# Designing a minibinder for a BTB domain-containing protein

The target is a BTB domain-containing protein from Caenorhabditis nigoni.

Target sequence: MLYGESAIDDSTVEGILHIGDMYATPMVVRKCEEFLLEKSKKSAKKLLEMVARYNLENLKQKCMSEIKTVADIQAVLPSNVEDLDHQILAELFKKSISLH

Starting binder: SSLEKRREKAFPKLFKLLEGYVKDKQKKKFKKEMEYLRDFIELLDENDEEDKKIKKQFEKLVNKFKKYLQ

A model of the two together, with the target as the first chain:
Amino acid sequence: MLYGESAIDDSTVEGILHIGDMYATPMVVRKCEEFLLEKSKKSAKKLLEMVARYNLENLKQKCMSEIKTVADIQAVLPSNVEDLDHQILAELFKKSISLH
Amino acid sequence: SSLEKRREKAFPKLFKLLEGYVKDKQKKKFKKEMEYLRDFIELLDENDEEDKKIKKQFEKLVNKFKKYLQ
């Protein structure tokens, strides 16, 4: 676990996560998610895309907790809303209603 | 374990993916995937028995495709 943690950064995390998810190594996926939670400078939109792709529940909860305004919702919407994960879309919809 | 069963199914898929890149002469995609594998291998704990098996398996795969990197 300690060995190789410095290899995870914003340029490497997606590739590592891709392999870790494919090869069923949940410890690696958790390390990648921990980096994304604590150190990543990726946009909320990019993070939610990765949440949907890799089922990163803790990262999803953090991203949703940081969405506080209609502008925040707009910033994470893809150009084609049909590409958005249905569960994430439902949570964004609920958030939009609660902002009124 | 269920993780071992998933890995047994995943390894042939990764092998076929790499073979496809070589067959179709997609050198850029091949190199990128090999970089992902090397980054992943570096995160494995050399003191964990399961991680040792995964590392050994992936090193054999990397060696098999080594000539296509050069």
């Amino acid at each position: 676990m300690l060995y190789g943690e410095s290899a995870i950064d914003d340029s490497t995390v997606e590739g590592i996560l891709h392999i870790g998810d494919m090869y069923a190594t949940p410890m690696v996926v958790r390390k990648c998610e921990e980096f994304l939670l604590e150190k990543s400078k990726k946009s909320a939109k990019k993070l939610l895309e990765m949440v949907a792709r890799y089922n990163l529940e803790n990262l999803k909860q953090k991203c949703m907790s940081e969405i506080k305004t209609v502008a925040d919702i707009q910033a994470v919407l893809p150009s084609n809303v049909e590409d958005l994960d249905h569960q994430i879309l439902a949570e964004l919809f609920k958030k939009s209603i609660s902002l009124h | 374990s269920s993780l071992e069963k998933r890995r047994e199914k995943a390894f042939p898929k990764l092998f076929k993916l790499l073979e496809g890149y070589v067959k179709d002469k997609q050198k850029k995609k091949f190199k990128k995937e090999m970089e992902y594998l090397r980054d992943f291998i570096e995160l494995l704990d050399e003191n964990d028995e399961e991680d040792k098996k995964i590392k050994k398996q992936f090193e054999k795969l990397v060696n098999k495709f080594k000539k296509y990197l050069q």

All structures and binding outcomes here are computed, not measured.

## Variant 1

Do aspartate in place of the binder's Tyr36 and glycine in place of Asp39 leave predicted affinity intact?

Result: Predicted affinity actually increases, making this the parent. In the binder's second helix, position 36 keeps target Gly15 but releases His18 and Ile19, while Gly39 only grazes Ala7 and Ile16. Smaller residues may let this helix settle differently, since Lys32 now hydrogen-bonds to the target's Ser11 backbone.

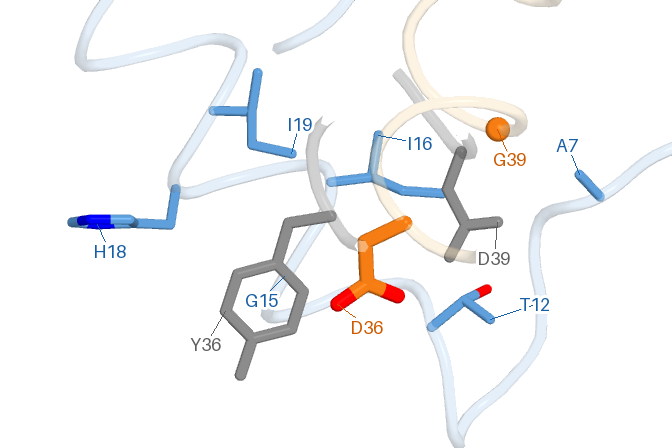
Asp36 and Gly39 near target Gly15, Ile16 and Ile19, with old side chains gray, new ones orange and target residues blue. Here and below, any dashes link polar atoms that lie close in one sampled model; only those that persist from model to model count as bonds in the text.

## Variant 2

How would predicted binding shift with lysine in place of Arg6, isoleucine for Lys32, alanine for Glu35 and aspartate for Glu46?

Result: It would probably not shift, so the parent stays. The backbone hydrogen bonds to target Asp21 and Ser11 disappear, as does contact with Thr12, suggesting these are dispensable.

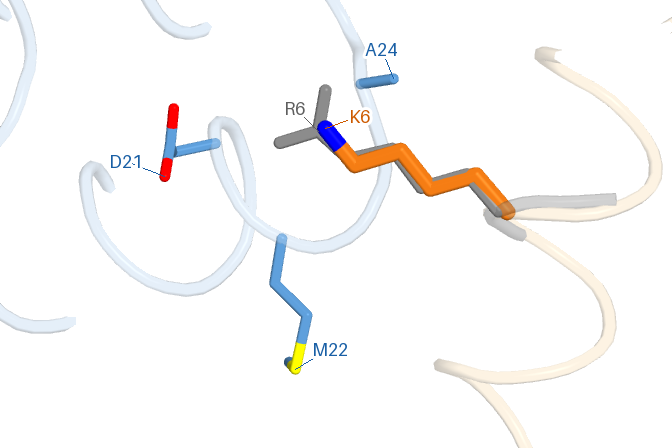
Lysine in place of Arg6, near target Asp21, Met22 and Ala24.

## Variant 3

What follows for predicted target engagement from methionine in place of Lys32, aspartate for Glu35, histidine for Phe40 and tyrosine for Phe58?

Result: Probably far weaker engagement, with no reliable complex modelled. The parent's Phe40 lies against target Ile19, Gly20, Thr25 and Val28, a largely nonpolar patch that may suit histidine poorly, though no substitution is isolated.

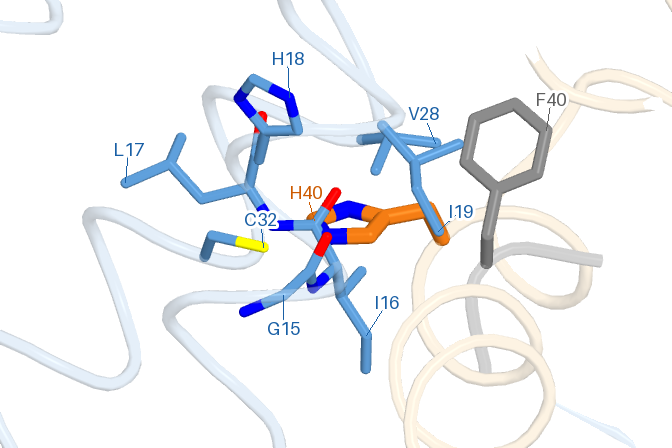
Histidine in place of Phe40, overlaid on the parent's pose near target Ile16, Ile19 and Val28.

## Variant 4

Is weaker binding predicted with serine in place of Arg7, aspartate for Glu33, glutamine for Asp36 and proline for Leu43?

Result: Yes, much weaker binding is predicted, and the binder's placement is uncertain. Serine probably cannot reach the target's Tyr23 and Ala24 backbone as Arg7 does. Proline may distort the helix where Leu43 meets target Ile8, Val28 and Lys31.

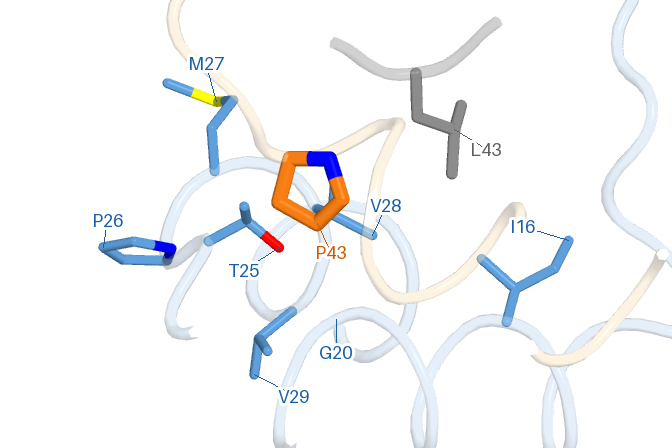
Proline in place of Leu43, overlaid on the parent's pose near target Ile16, Thr25 and Val28.

## Variant 5

Does predicted affinity survive leucine in place of Arg6, asparagine for Glu35, proline for Leu37 and tyrosine for Phe40?

Result: No, it is predicted to drop sharply, and no dependable arrangement emerges. Proline could break the helix where Leu37 touches target Ile19, and tyrosine may push a hydroxyl into Phe40's greasy site.

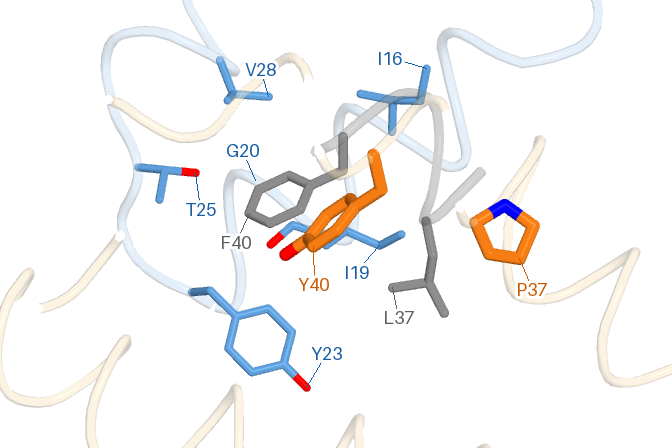
Tyr40 and Pro37, overlaid on the parent's pose near target Ile19, Tyr23 and Val28.

## Variant 6

How would modelled binding respond to asparagine in place of Arg6, isoleucine for Leu14, glycine for Glu33 and arginine for Gly39?

Result: It would likely weaken greatly. Arg39 gains a salt bridge to target Asp9 and backbone hydrogen bonds to Ser6 and Ala7, and Ile14 reaches Met22. However, position 6 leaves the target and Leu43 loses target Lys31. New polar contacts apparently guarantee nothing.

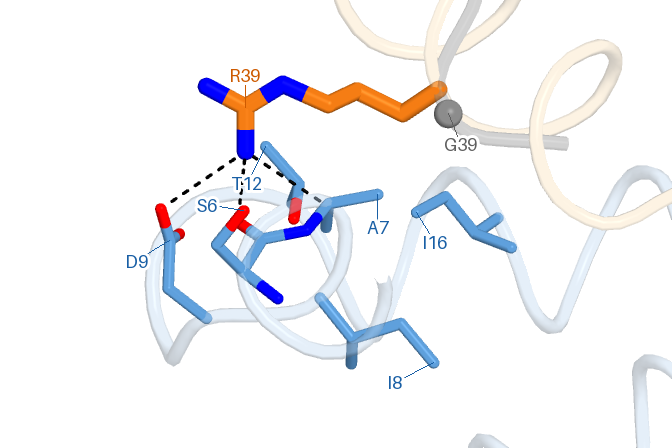
Arginine in place of Gly39, near target Ser6, Ala7 and Asp9.

## Variant 7

Predict the consequence of leucine in place of Glu33, histidine for Gln57 and isoleucine for Leu61.

Result: Stronger engagement is predicted, and this becomes the parent. Leu33 just brushes target Ile19, as glutamate did, and the other two, in the third helix, stay off the interface. The benefit may be indirect: Lys13, Leu14 and Phe40 gain contact with target Met22, Ile19 and Tyr23, respectively.

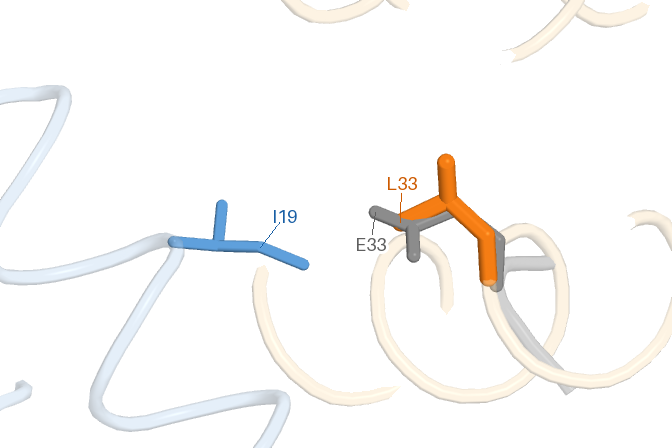
Leucine in place of Glu33, beside target Ile19.

## Variant 8

Is weaker binding expected with lysine in place of Gly39 and methionine for the loop residue Leu44?

Result: Yes, weaker binding is expected. Lys39 presses against target Ala7 and Ile16, and Met44 skims Met27 and Val28, but Lys13 and Leu14 lose target Met22. A long side chain at 39 may shift the binder unfavorably.

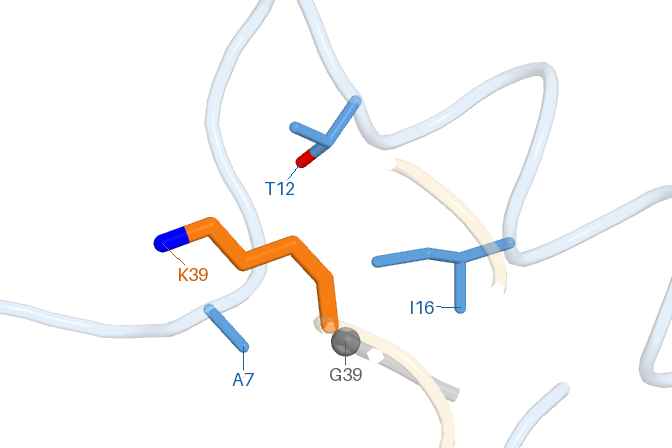
Lysine in place of Gly39, near target Ala7, Thr12 and Ile16.

## Variant 9

Is predicted affinity preserved with leucine in place of Asp36, histidine for Phe40 and aspartate for Glu42?

Result: No, predicted affinity drops. Leu36 adds target Thr12, and position 42 loses its faint touch on Ala7. His40 hydrogen-bonds to target Thr25 but gives up Gly20 and Tyr23, perhaps a poor trade for phenylalanine's broader nonpolar coverage.

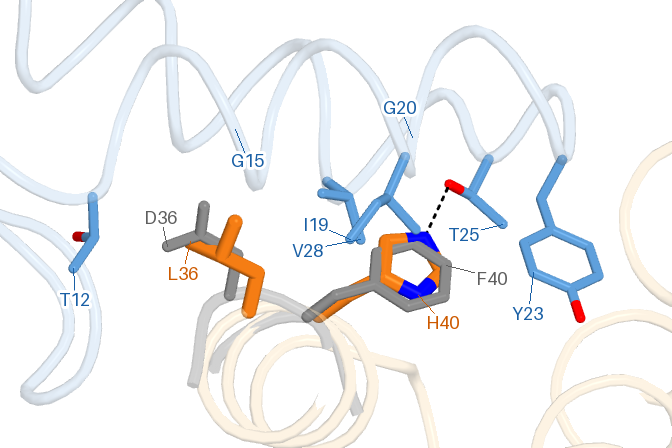
His40 and Leu36 near target Thr12, Gly15, Ile19 and Thr25.

## Variant 10

How would computed binding change with valine in place of Ala10, tryptophan for both Leu37 and Phe40, and histidine for Leu43?

Result: It would likely weaken severely, with no trustworthy complex modelled. Ala10 nestles against target Met22 and Tyr23, and the other three meet the surface around Ile19 and Val28. Enlarging them together plausibly overcrowds the interface.

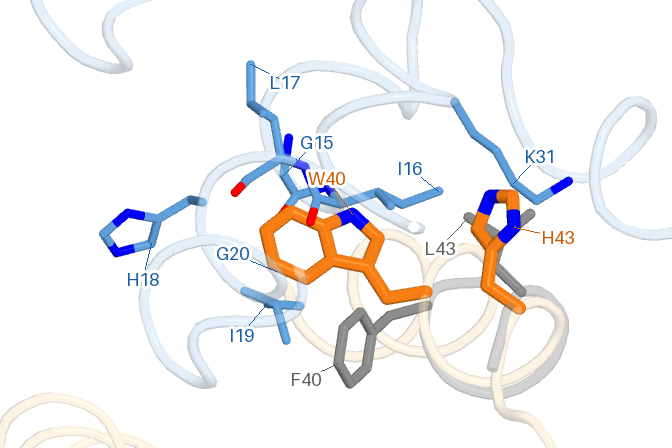
Trp40 and His43, overlaid on the parent's pose near target Ile16, Ile19 and Lys31.

## Variant 11

What happens to predicted engagement with lysine in place of Phe11 and isoleucine for Leu14?

Result: Probably no change, so the parent stays. In the first helix, Lys11 rests against target Tyr23 and hydrogen-bonds to it through backbone, while Ile14 keeps Met22 and Tyr23 but loses Ile19. Phe40 and Ile54 release target Tyr23, so gains and losses may cancel.

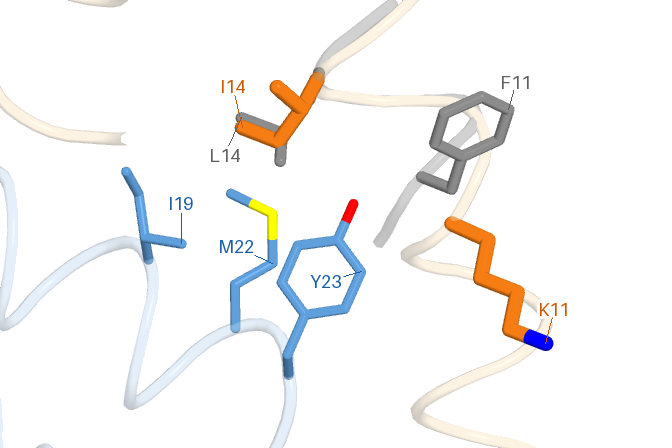
Ile14 and Lys11 near target Ile19, Met22 and Tyr23.

## Variant 12

Would poorer binding be predicted with glutamine in place of Arg7 and serine for Glu42?

Result: Yes, far poorer binding is predicted. Gln7 hydrogen-bonds to the target's Tyr23 backbone but loses Ala24, while position 42 remains marginal. Arg6 loses a salt bridge to target Asp21, and Lys13 loses Met22. The first helix seems to loosen, though neither substitution can be singled out.

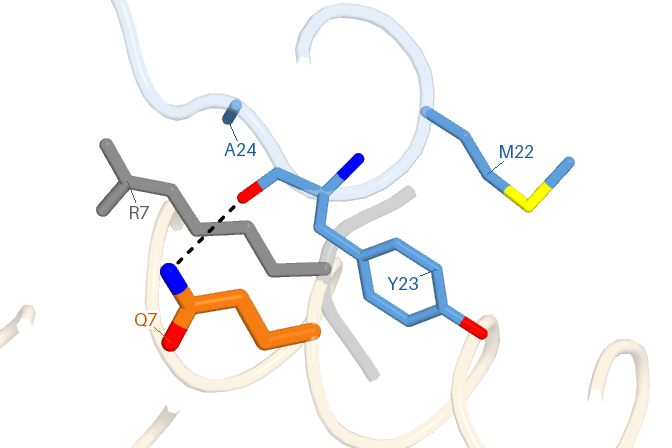
Glutamine in place of Arg7, near target Met22, Tyr23 and Ala24.

## Variant 13

Does predicted affinity hold with glutamate in place of Lys13, leucine for Phe40 and tyrosine for Ile54?

Result: No, it is predicted to fall steeply, and the binder cannot be placed reliably. The charge reverses beside target Met22, bulk grows beside Tyr23, and leucine may underfill Phe40's site. Any of these could contribute.

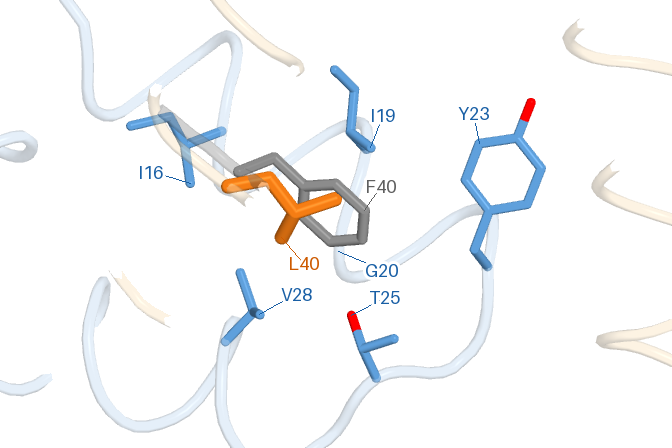
Leucine in place of Phe40, near target Ile19, Tyr23 and Val28.

## Variant 14

How would predicted binding shift with asparagine in place of Asp36 and phenylalanine for Leu37?

Result: It would probably stay level, and the parent is kept. Asn36 still meets target Gly15, suggesting the charge is unnecessary. Phe37 keeps target Ile19 and adds Tyr23 without evident benefit.

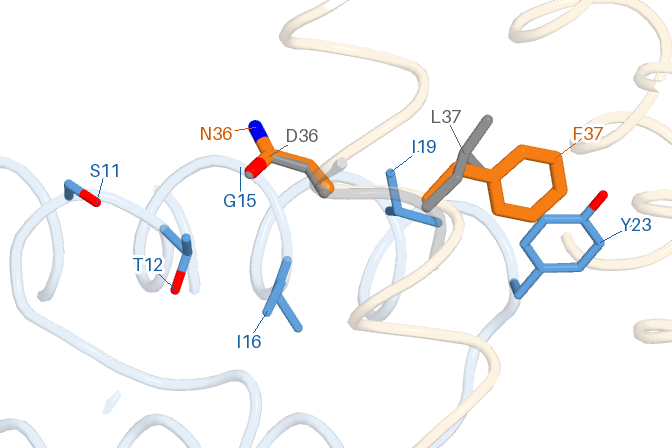
Asn36 and Phe37 near target Gly15, Ile19 and Tyr23.

## Variant 15

Predict the effect of tyrosine in place of Lys13 and methionine for Leu43.

Result: Weaker engagement is predicted. Tyr13 retains target Met22, while Met43 keeps Ile8 and Val28 and exchanges Gly4 for Lys31. Such similar contacts do not explain the decline.

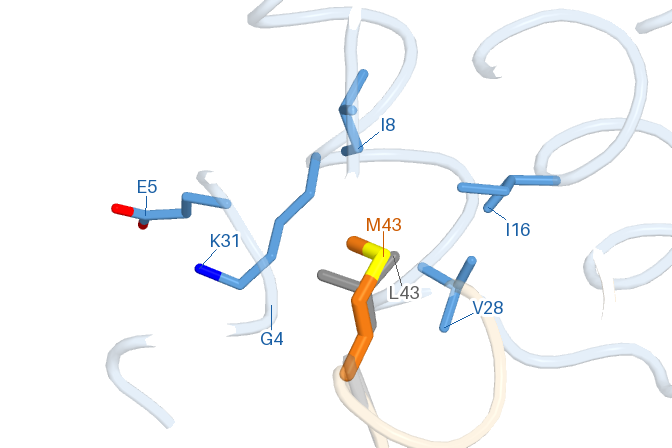
Methionine in place of Leu43, near target Gly4, Ile8, Val28 and Lys31.

## Variant 16

Would weaker binding be expected with alanine in place of Phe11, glycine for Pro12, asparagine for Asp24 and tyrosine for Phe58?

Result: No, better binding is expected, and this becomes the parent. Position 11 still only grazes target Tyr23, and the others make no lasting contact. Arg6 gains target Ala24 as Leu14 loses Ile19. Contacts explain little, though removing proline might relax the first helix.

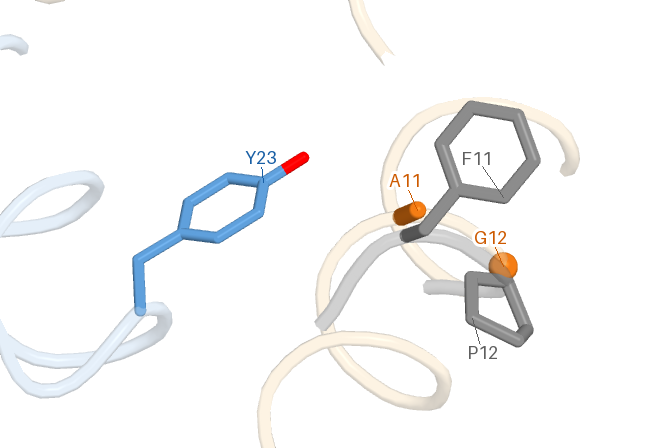
Ala11 and Gly12, shown with target Tyr23.

## Variant 17

Does predicted affinity remain intact with glutamine in place of both Arg7 and Lys32, lysine for Glu35 and proline for Lys67?

Result: Yes, predicted affinity is about unchanged, so the parent stays. Gln32 keeps the hydrogen bond to target Ser11, Lys35 leans on Thr12, and Pro67 is off the interface. Gln7 touches target Tyr23 without arginine's backbone bonds, so glutamine here cannot simply be blamed for variant 12.

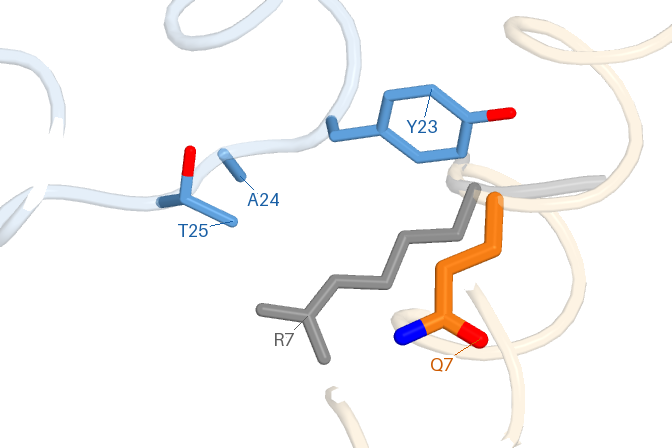
Glutamine in place of Arg7, near target Tyr23, Ala24 and Thr25.

## What this target wants

The best design is variant 16, which also carries the substitutions of variants 1 and 7. It has a confidently modelled interface and is predicted to bind far better than the starting binder.

Final binder: SSLEKRREKAAGKLFKLLEGYVKNKQKKKFKKLMEDLRGFIELLDENDEEDKKIKKHYEKIVNKFKKYLQ

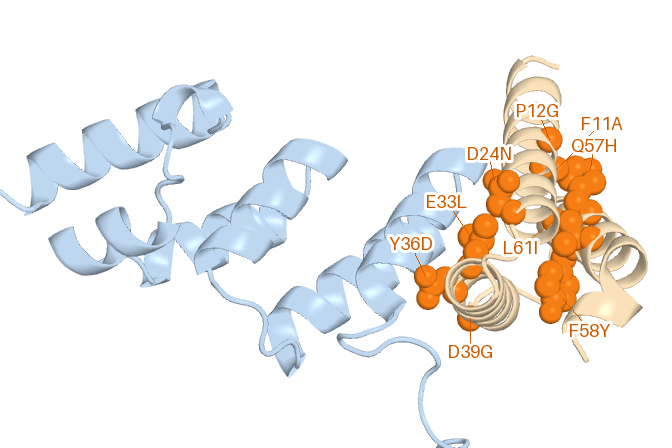
The final complex, with the target pale blue, the binder pale orange and side chains differing from the start as orange spheres.

The predictions favor a nonpolar center: Phe40 across target Ile19, Gly20, Tyr23, Thr25 and Val28, Leu43 against Ile8 and Val28, and leucine or phenylalanine at 37 against Ile19. Every variant replacing Phe40 or Leu43 fares worse, although each includes other changes.

Around target Met22 and Tyr23, they favor a small Ala10, leucine or isoleucine at 14, Lys13 and Ile54. Arg6, Arg7 and Lys32 hydrogen-bond to the target's backbone at the edges, but each can be replaced in some combinations.

Near target Gly15 and Ile16, the predictions favor aspartate or asparagine at 36 and glycine at 39. They disfavor combinations with long, positively charged residues at 39, prolines in the second helix, or several enlarged central side chains at once.